Biochemist: The target is a GIY-YIG domain-containing protein from Pseudomonadota, possibly just one domain of it, and the binder is a nanobody.

The target sequence is: MTIEPRAYVYILASGRNGTLYTGSTTNLEGRIAEHKQGLLPGFTRRYGVTNLVWYEAFESLHDARDHEYAMKRWRRAWKLALIEKSNPDWIDLAESWNLG

The starting nanobody is: QVQLVESGGGLVQAGGSLRLSCAASGRIFRIVMMGWYRQAPGKQRELVAAILTRDAEYYGDFVKGRFTISRGNAKNTVYLQMNSLSVEDTAVYYCAAQASVRVPGTGRVEPATDYWGQGTQVTVSS

Structure prediction before any mutation:
């Protein structure tokens, strides 16, 4: 029996080696759709940062928020290393999700 | 609350190798990053290598190809394999971790903060 994740931490990019945004959410597909539709005022809308380039599932929102807080203080180079490890082609991981 | 215990430093001839190890213990809820910094006399502390979530690795520009960071079998342990050492690698090497801890009695997790080991001397002789 697989336990459903309760939260996610994610990184958005404006493109390969582009502007990065770190966030967390309890509903990854919904949150990414909101980013792509420009429904969230702020940094990601202002700079067009909408491609999902990395994410990790967490069993609780508290764990995800703690991880997000730590990652927001990372050097850019550490976030790049994380992306390059799992997604070296910088593919938008949400592309197959048919989010519009 | 978190203790980092380093080992493996010492004296080595140029061209030689050393393996540093570091184990983290304490009321650790999650380690977000664990890695190594170094500081030579008169220089600023600089990042050598780090292991991030999902075992992503980062190396300082000066290290590429010579050093390898890895995770050990024991929980919260990392190694730094240092090959092809030169005199310029002489420094105190510090284990570092970004970790969150559980507060006793409440179950609350505090935000991740930085922890440092006491350092281990690596000296490379010509």
């Amino acid at each position: 029996m697989t336990i459903e994740p309760r939260a996610y931490v994610y990184i958005l990019a404006s493109g390969r080696n582009g502007t990065l945004y770190t966030g967390s959410t309890t509903n990854l597909e919904g949150r990414i759709a909101e980013h792509k539709q420009g429904l969230l005022p702020g940094f990601t809308r202002r700079y067009g940062v909408t491609n999902l380039v990395w994410y990790e599932a967490f069993e609780s929102l508290h764990d995800a928020r703690d991880h997000e807080y730590a990652m927001k203080r990372w050097r850019r180079a550490w976030k790049l290393a994380l992306i390059e490890k799992s997604n070296p082609d910088w593919i938008d991981l949400a592309e197959s999700w048919n989010l519009g | 609350q978190v203790q980092l215990v380093e080992s493996g430093g010492g004296l080595v001839q140029a061209g030689g190798s050393l393996r540093l190890s570091c184990a983290a213990s304490g009321r650790i809820f999650r380690i977000v990053m664990m890695g190594w910094y170094r500081q030579a006399p008169g220089k600023q502390r600089e990042l050598v290598a780090a292991i991030l979530t999902r075992d992503a690795e980062y190396y300082g520009d000066f290290v590429k190809g010579r050093f390898t960071i890895s995770r050990g079998n024991a929980k919260n342990t990392v190694y730094l394999q240092m090959n092809s050492l030169s005199v310029e690698d002489t420094a105190v090497y510090y284990c570092a971790a970004q970790a969150s801890v559980r507060v006793p009695g409440t179950g609350r997790v505090e935000p991740a903060t930085d922890y440092w080991g006491q350092g281990t001397q690596v000296t490379v002789s010509s």

Where is the site?

Structural biologist: It is mostly helical, running from target His62 to Lys85, with strand residues such as Glu56 alongside. It offers acidic side chains as well as a hydrophobic patch around Trp74, Trp78 and Leu82. All structures and outcomes here are computed, not measured. Numbering is sequential along each chain and follows no antibody scheme.

Biochemist: Should I worry that p.Arg30His in the nanobody might wreck predicted binding?

Structural biologist: Binding is predicted to worsen. In the starting design, Arg30 of the CDR1 loop lies against target Phe58 and forms a salt bridge with Asp63. With histidine, the nanobody has no reliable placement. Being shorter and mostly uncharged, histidine probably loses the bridge without supplying a substitute.

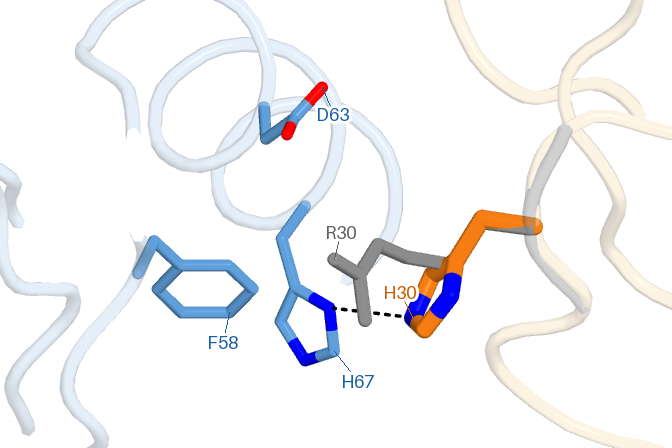
The p.Arg30His swap, with the old side chain gray, the new one orange, and target Phe58, Asp63 and His67 blue. Throughout, dashed lines are the polar contacts of just the one model drawn; the text follows the consensus of the predictions, so the two can differ.

Biochemist: Does the p.Arg30Val candidate lose predicted affinity?

Structural biologist: Yes, modelled affinity is lost. Valine cannot pair with target Asp63 or offer a side-chain hydrogen bond, which may be why no convincing complex emerges. The starting design remains the running best.

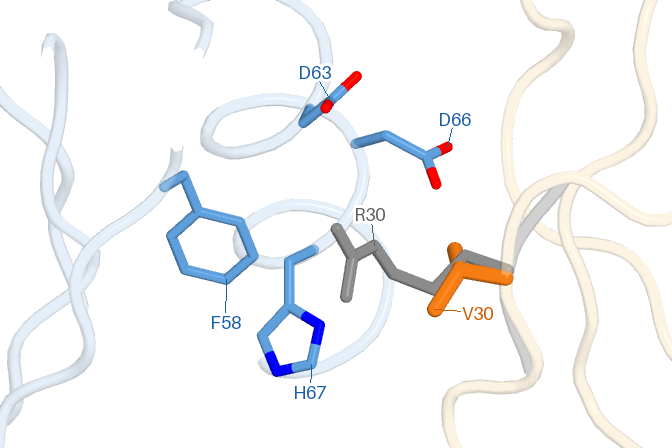
The p.Arg30Val candidate laid onto the earlier pose, beside target Phe58, Asp63, Asp66 and His67.

Biochemist: Would the nanobody be expected to bind better or worse after p.Ala56Val?

Structural biologist: Better, by the prediction. Ala56 in CDR2 touches target Leu82 and Lys85. Valine keeps those contacts and also reaches Ala81, so its extra methyl groups plausibly fill spare room against the helix. This swap is carried forward.

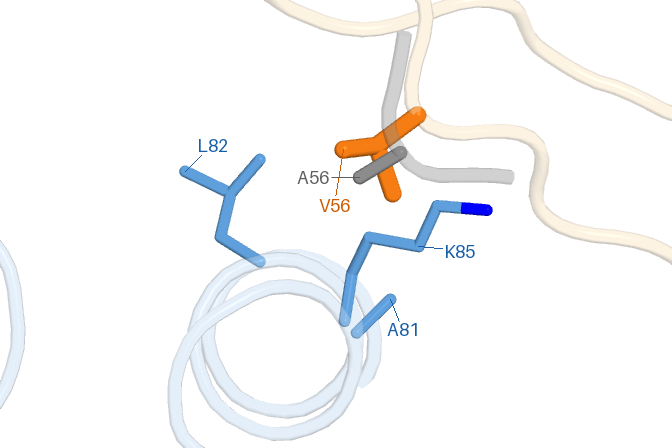
The p.Ala56Val swap beside target Ala81, Leu82 and Lys85.

Biochemist: Will p.Leu52Ile let the modelled nanobody engage the target more strongly?

Structural biologist: No, it is predicted to engage far less strongly. Leu52 in CDR2 nestles against target Trp74, Trp78 and Leu82, whereas the isoleucine candidate cannot be placed with confidence. Isoleucine is similarly greasy but branches nearer the backbone, suggesting that this patch is particular about shape.

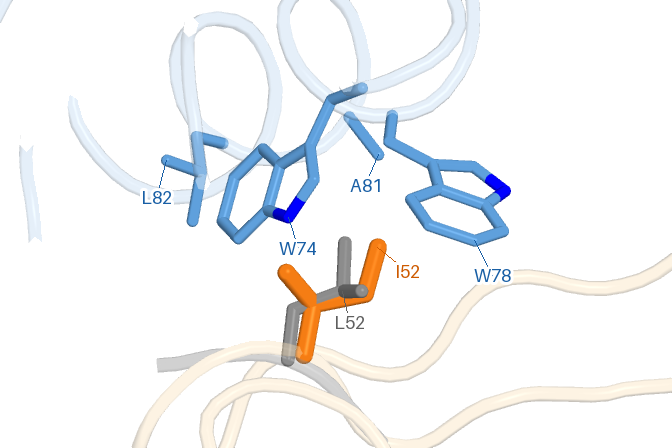
The p.Leu52Ile swap beside target Trp74, Trp78, Ala81 and Leu82.

Biochemist: Is predicted binding enhanced by p.Ser100Arg?

Structural biologist: No, it is expected to diminish. Ser100 in CDR3 hydrogen-bonds to target Asp66. Arginine might seem a natural partner for aspartate, but it leaves the pose uncertain, perhaps because it is too long for a spot that serine already reaches.

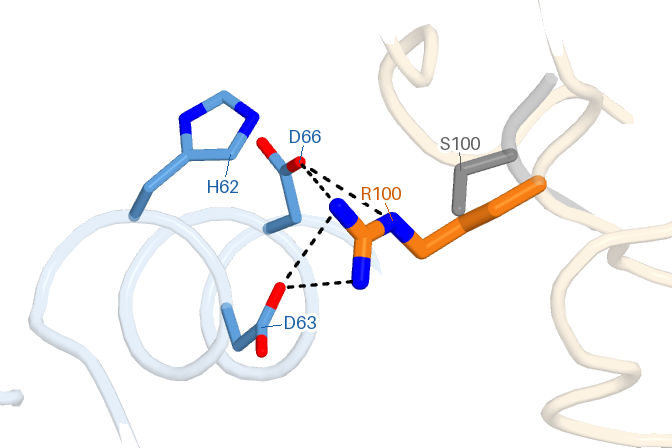
The p.Ser100Arg swap beside target His62, Asp63 and Asp66.

Biochemist: Is p.Leu52Trp predicted to improve on the running best?

Structural biologist: No, it is a large predicted step backward. Leucine's fit against target Trp74, Trp78 and Leu82 gives way to an unresolved interface. The bulky indole probably crowds the patch. As with isoleucine, hydrophobicity alone appears insufficient.

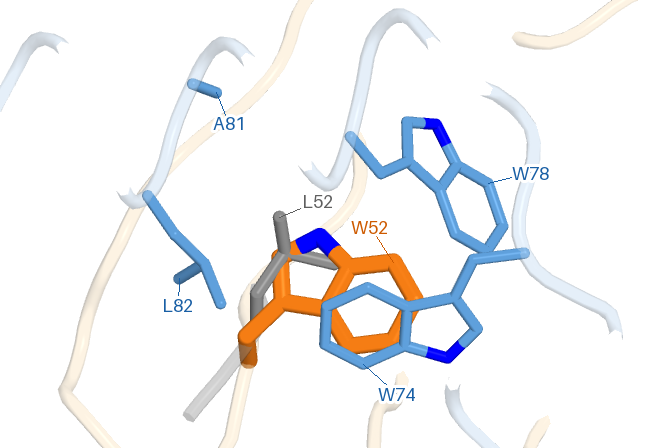
The p.Leu52Trp candidate laid onto the earlier pose, beside target Trp74, Trp78, Ala81 and Leu82.

Biochemist: Is there reason to fear for modelled binding with p.Ser100Lys?

Structural biologist: Yes, binding is predicted to worsen sharply. The hydroxyl that bonds to target Asp66 is gone, and no dependable arrangement is found. Lysine, like arginine, is long and positive, so complementary charge seems unable to replace a short, well-placed hydrogen bond.

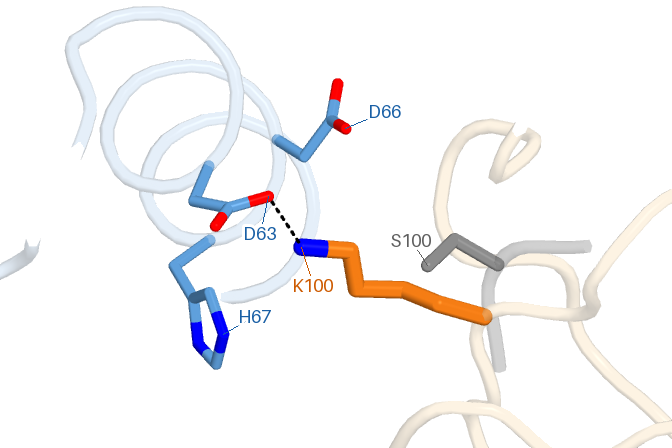
The p.Ser100Lys swap beside target Asp63, Asp66 and His67.

Biochemist: Does p.Tyr58Leu cost any computed affinity?

Structural biologist: Yes, computed affinity falls. Tyr58 in CDR2 rests against target Ala77 and Trp78, and with leucine the docking becomes doubtful. A flat aromatic ring may cover that surface in a way a branched aliphatic chain cannot.

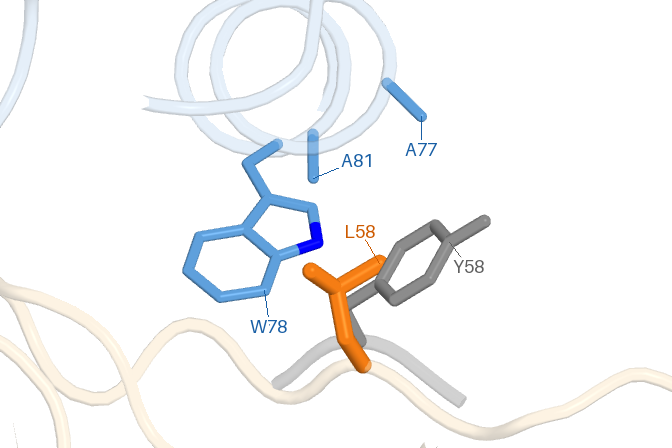
The p.Tyr58Leu swap beside target Ala77, Trp78 and Ala81.

Biochemist: Is binding predicted to be better or worse after p.Gln98Leu?

Structural biologist: Much worse, according to the model. Gln98 in CDR3 hydrogen-bonds to target Trp74. Leucine is of similar size but lacks the amide, and the candidate finds no trustworthy pose. I infer that the polar bond matters here, even beside a largely hydrophobic residue.

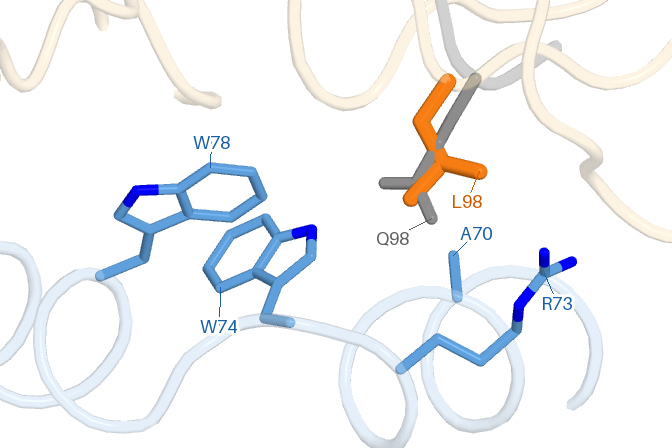
The p.Gln98Leu swap beside target Ala70, Arg73, Trp74 and Trp78.

Biochemist: Should we expect stronger engagement with p.Ala112Pro?

Structural biologist: Yes, stronger engagement is predicted. Ala112 in CDR3 makes backbone hydrogen bonds to target Asp66 and Arg73, while proline instead presses against Asp66, Tyr69 and Ala70. Elsewhere, binder Arg30 gains packing against target Asp63, as does binder Ala50 against Trp78. Binder Phe29 loses touch with target Asp63, and binder Val32 with Trp74. The proline ring may repay the losses by covering the helix and stiffening the loop. It joins Val56 in the running best.

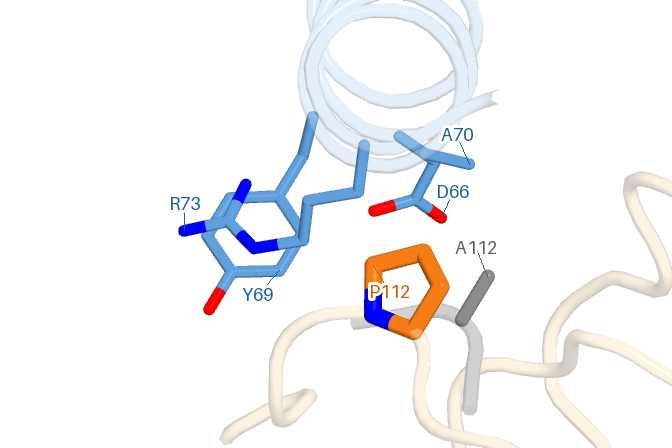
The p.Ala112Pro swap beside target Asp66, Tyr69, Ala70 and Arg73.

Biochemist: On that background, does p.Ser100Arg enhance modelled binding?

Structural biologist: No, predicted binding is greatly diminished. Binder Ser100 still hydrogen-bonds to target Asp66 in the running best, and arginine again leaves the complex ill-defined. The proline in the same loop apparently does nothing to accommodate a long side chain here.

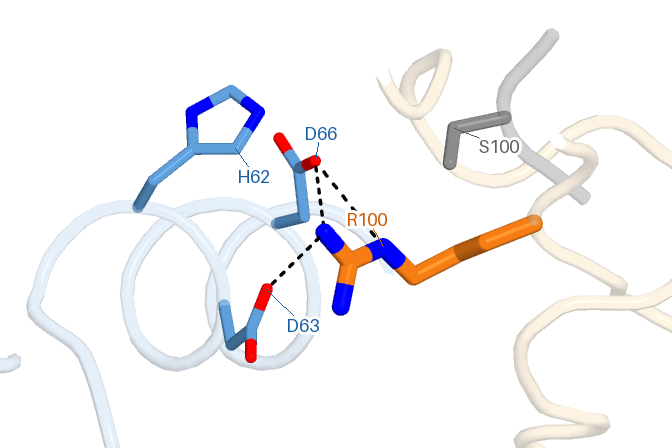
The p.Ser100Arg swap with target His62, Asp63 and Asp66.

Biochemist: Would p.Arg54Trp count as a predicted improvement on the running best?

Structural biologist: No, it is a computed step backward. Arg54 in CDR2 lies along target Glu56, forms a salt bridge with it and hydrogen-bonds to the backbone of target Ala57. The new tryptophan touches the target's own Trp54, along with Glu56, Phe58, His67 and Met71, and makes a backbone hydrogen bond to Lys85.

Further hydrogen bonds appear from binder Thr53 to target His67, and from the backbones of binder Asp55 and Pro112 to target Lys85 and Arg73, respectively, though Thr53 parts from target Trp54. The broader contact seemingly fails to make up for arginine's specific pairing.

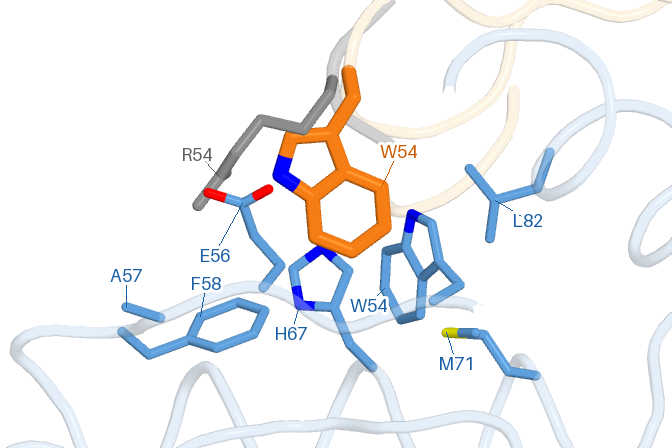
The binder's p.Arg54Trp swap among target Trp54, Glu56, Phe58, His67 and Met71.

Biochemist: Should I be concerned about predicted binding with p.Tyr58Arg?

Structural biologist: Yes, it is expected to worsen severely. The ring lying on target Ala77 and Trp78 becomes a flexible, charged chain, and no credible pose results. Taken with the leucine result, this suggests that the surface prefers an aromatic partner.

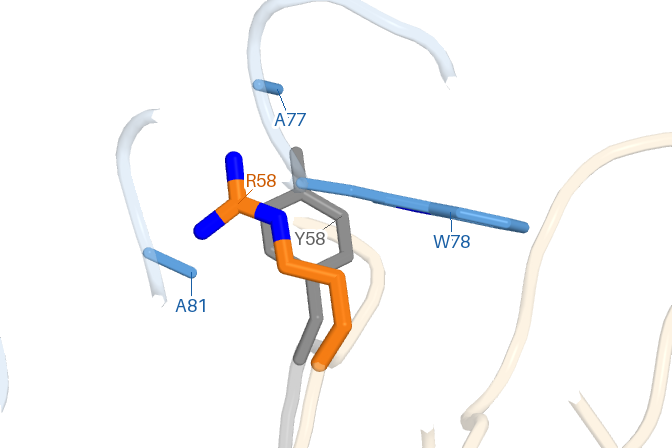
The p.Tyr58Arg candidate laid onto the earlier pose, beside target Ala77, Trp78 and Ala81.

Biochemist: Does the p.Arg54Ser candidate lose modelled affinity?

Structural biologist: Yes, a large loss is predicted. Serine has no charge for target Glu56 and probably cannot reach the Ala57 backbone. The nanobody's placement becomes uncertain, plausibly because serine gives up arginine's bonds without offering tryptophan's surface.

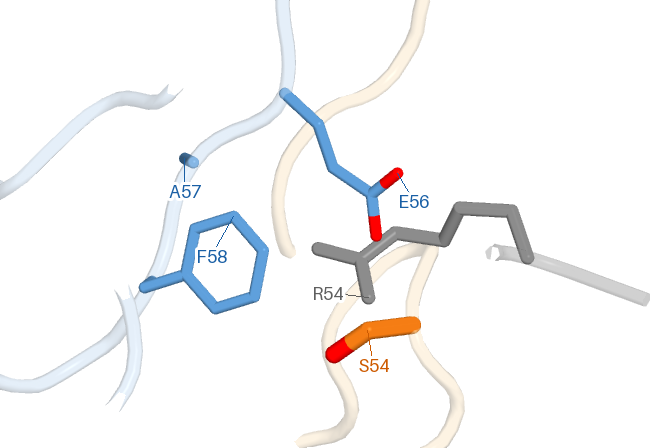
The p.Arg54Ser swap beside target Glu56, Ala57 and Phe58.

Biochemist: Would p.Arg54Asn make computed binding better or worse?

Structural biologist: Far worse, in the prediction. Asparagine still touches target Glu56, but the salt bridge and the bond to the Ala57 backbone disappear. Binder framework residue Leu47 also loses contact with target Arg75. Polarity alone seems a poor substitute for arginine's reach and charge.

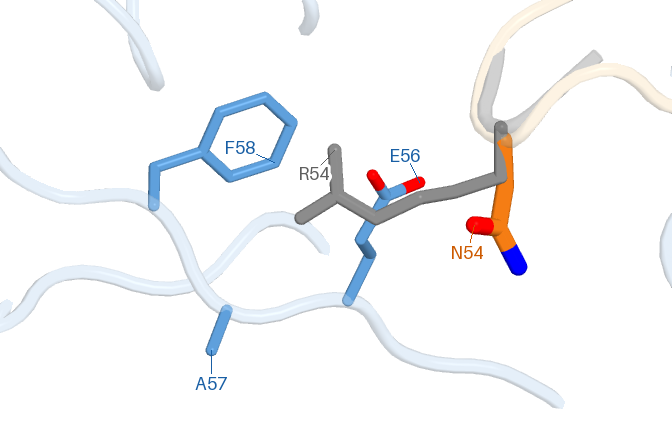
The p.Arg54Asn swap beside target Glu56, Ala57 and Phe58.

Biochemist: Will p.Arg30Ser give stronger predicted engagement?

Structural biologist: Yes, the nanobody is predicted to engage much more strongly. In the running best, binder Arg30 leans on target Asp63 and His67 and forms a salt bridge with Asp63. Serine instead hydrogen-bonds to target Asp66, and binder Val32 regains its contact with Trp74. Since histidine and valine both fare worse than arginine, simply shortening the side chain cannot explain this. A small hydroxyl-bearing residue may let CDR1 settle while supplying a bond of its own. The swap is kept.

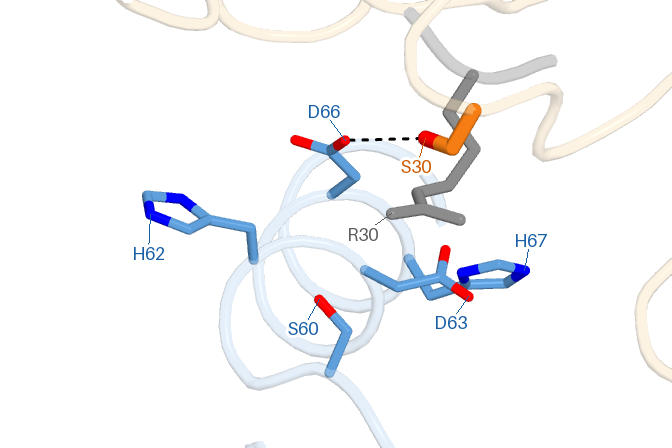
The p.Arg30Ser swap beside target Ser60, His62, Asp63, Asp66 and His67.

Biochemist: Which candidate is best overall?

Structural biologist: The one carrying p.Arg30Ser/p.Ala56Val/p.Ala112Pro. It is predicted to bind far better than the starting design, and its interface is modelled with confidence.

Its sequence is: QVQLVESGGGLVQAGGSLRLSCAASGRIFSIVMMGWYRQAPGKQRELVAAILTRDVEYYGDFVKGRFTISRGNAKNTVYLQMNSLSVEDTAVYYCAAQASVRVPGTGRVEPPTDYWGQGTQVTVSS

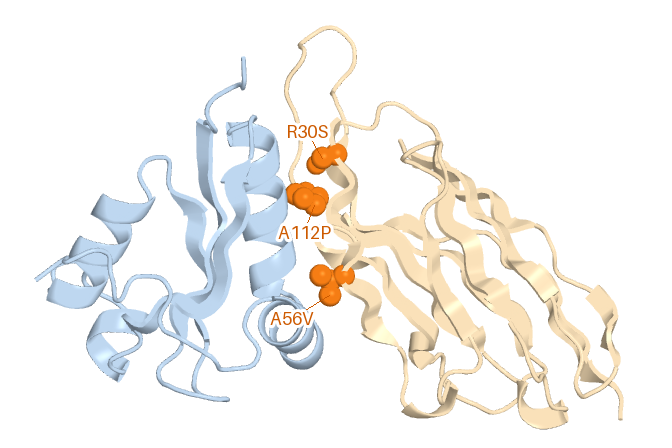
The whole final complex, with the target pale blue, the binder pale orange and the side chains of p.Arg30Ser/p.Ala56Val/p.Ala112Pro as orange spheres.

Biochemist: So what does this target want from a binder?

Structural biologist: Around its hydrophobic patch, the predictions favor closely matched shapes: binder Leu52 against target Trp74, Trp78 and Leu82, aromatic Tyr58 against Ala77 and Trp78, and compact Val56 against Ala81, Leu82 and Lys85. Binder Val32, Met33 and Leu47 also touch the patch, though no swap tests them. At binder position 112, proline is favored for packing against target Asp66, Tyr69 and Ala70.

For polar contacts, the predictions favor matching length to distance: small serines at binder positions 30 and 100 for target Asp66, the amide of binder Gln98 for Trp74, and the long, positive binder Arg54 for target Glu56.

They argue against isoleucine or tryptophan at binder position 52, histidine or valine at 30, and giving up the arginine at 54, the ring at 58 or the amide at 98. They also disfavor long, positive side chains at 100, however acidic the neighboring target surface looks.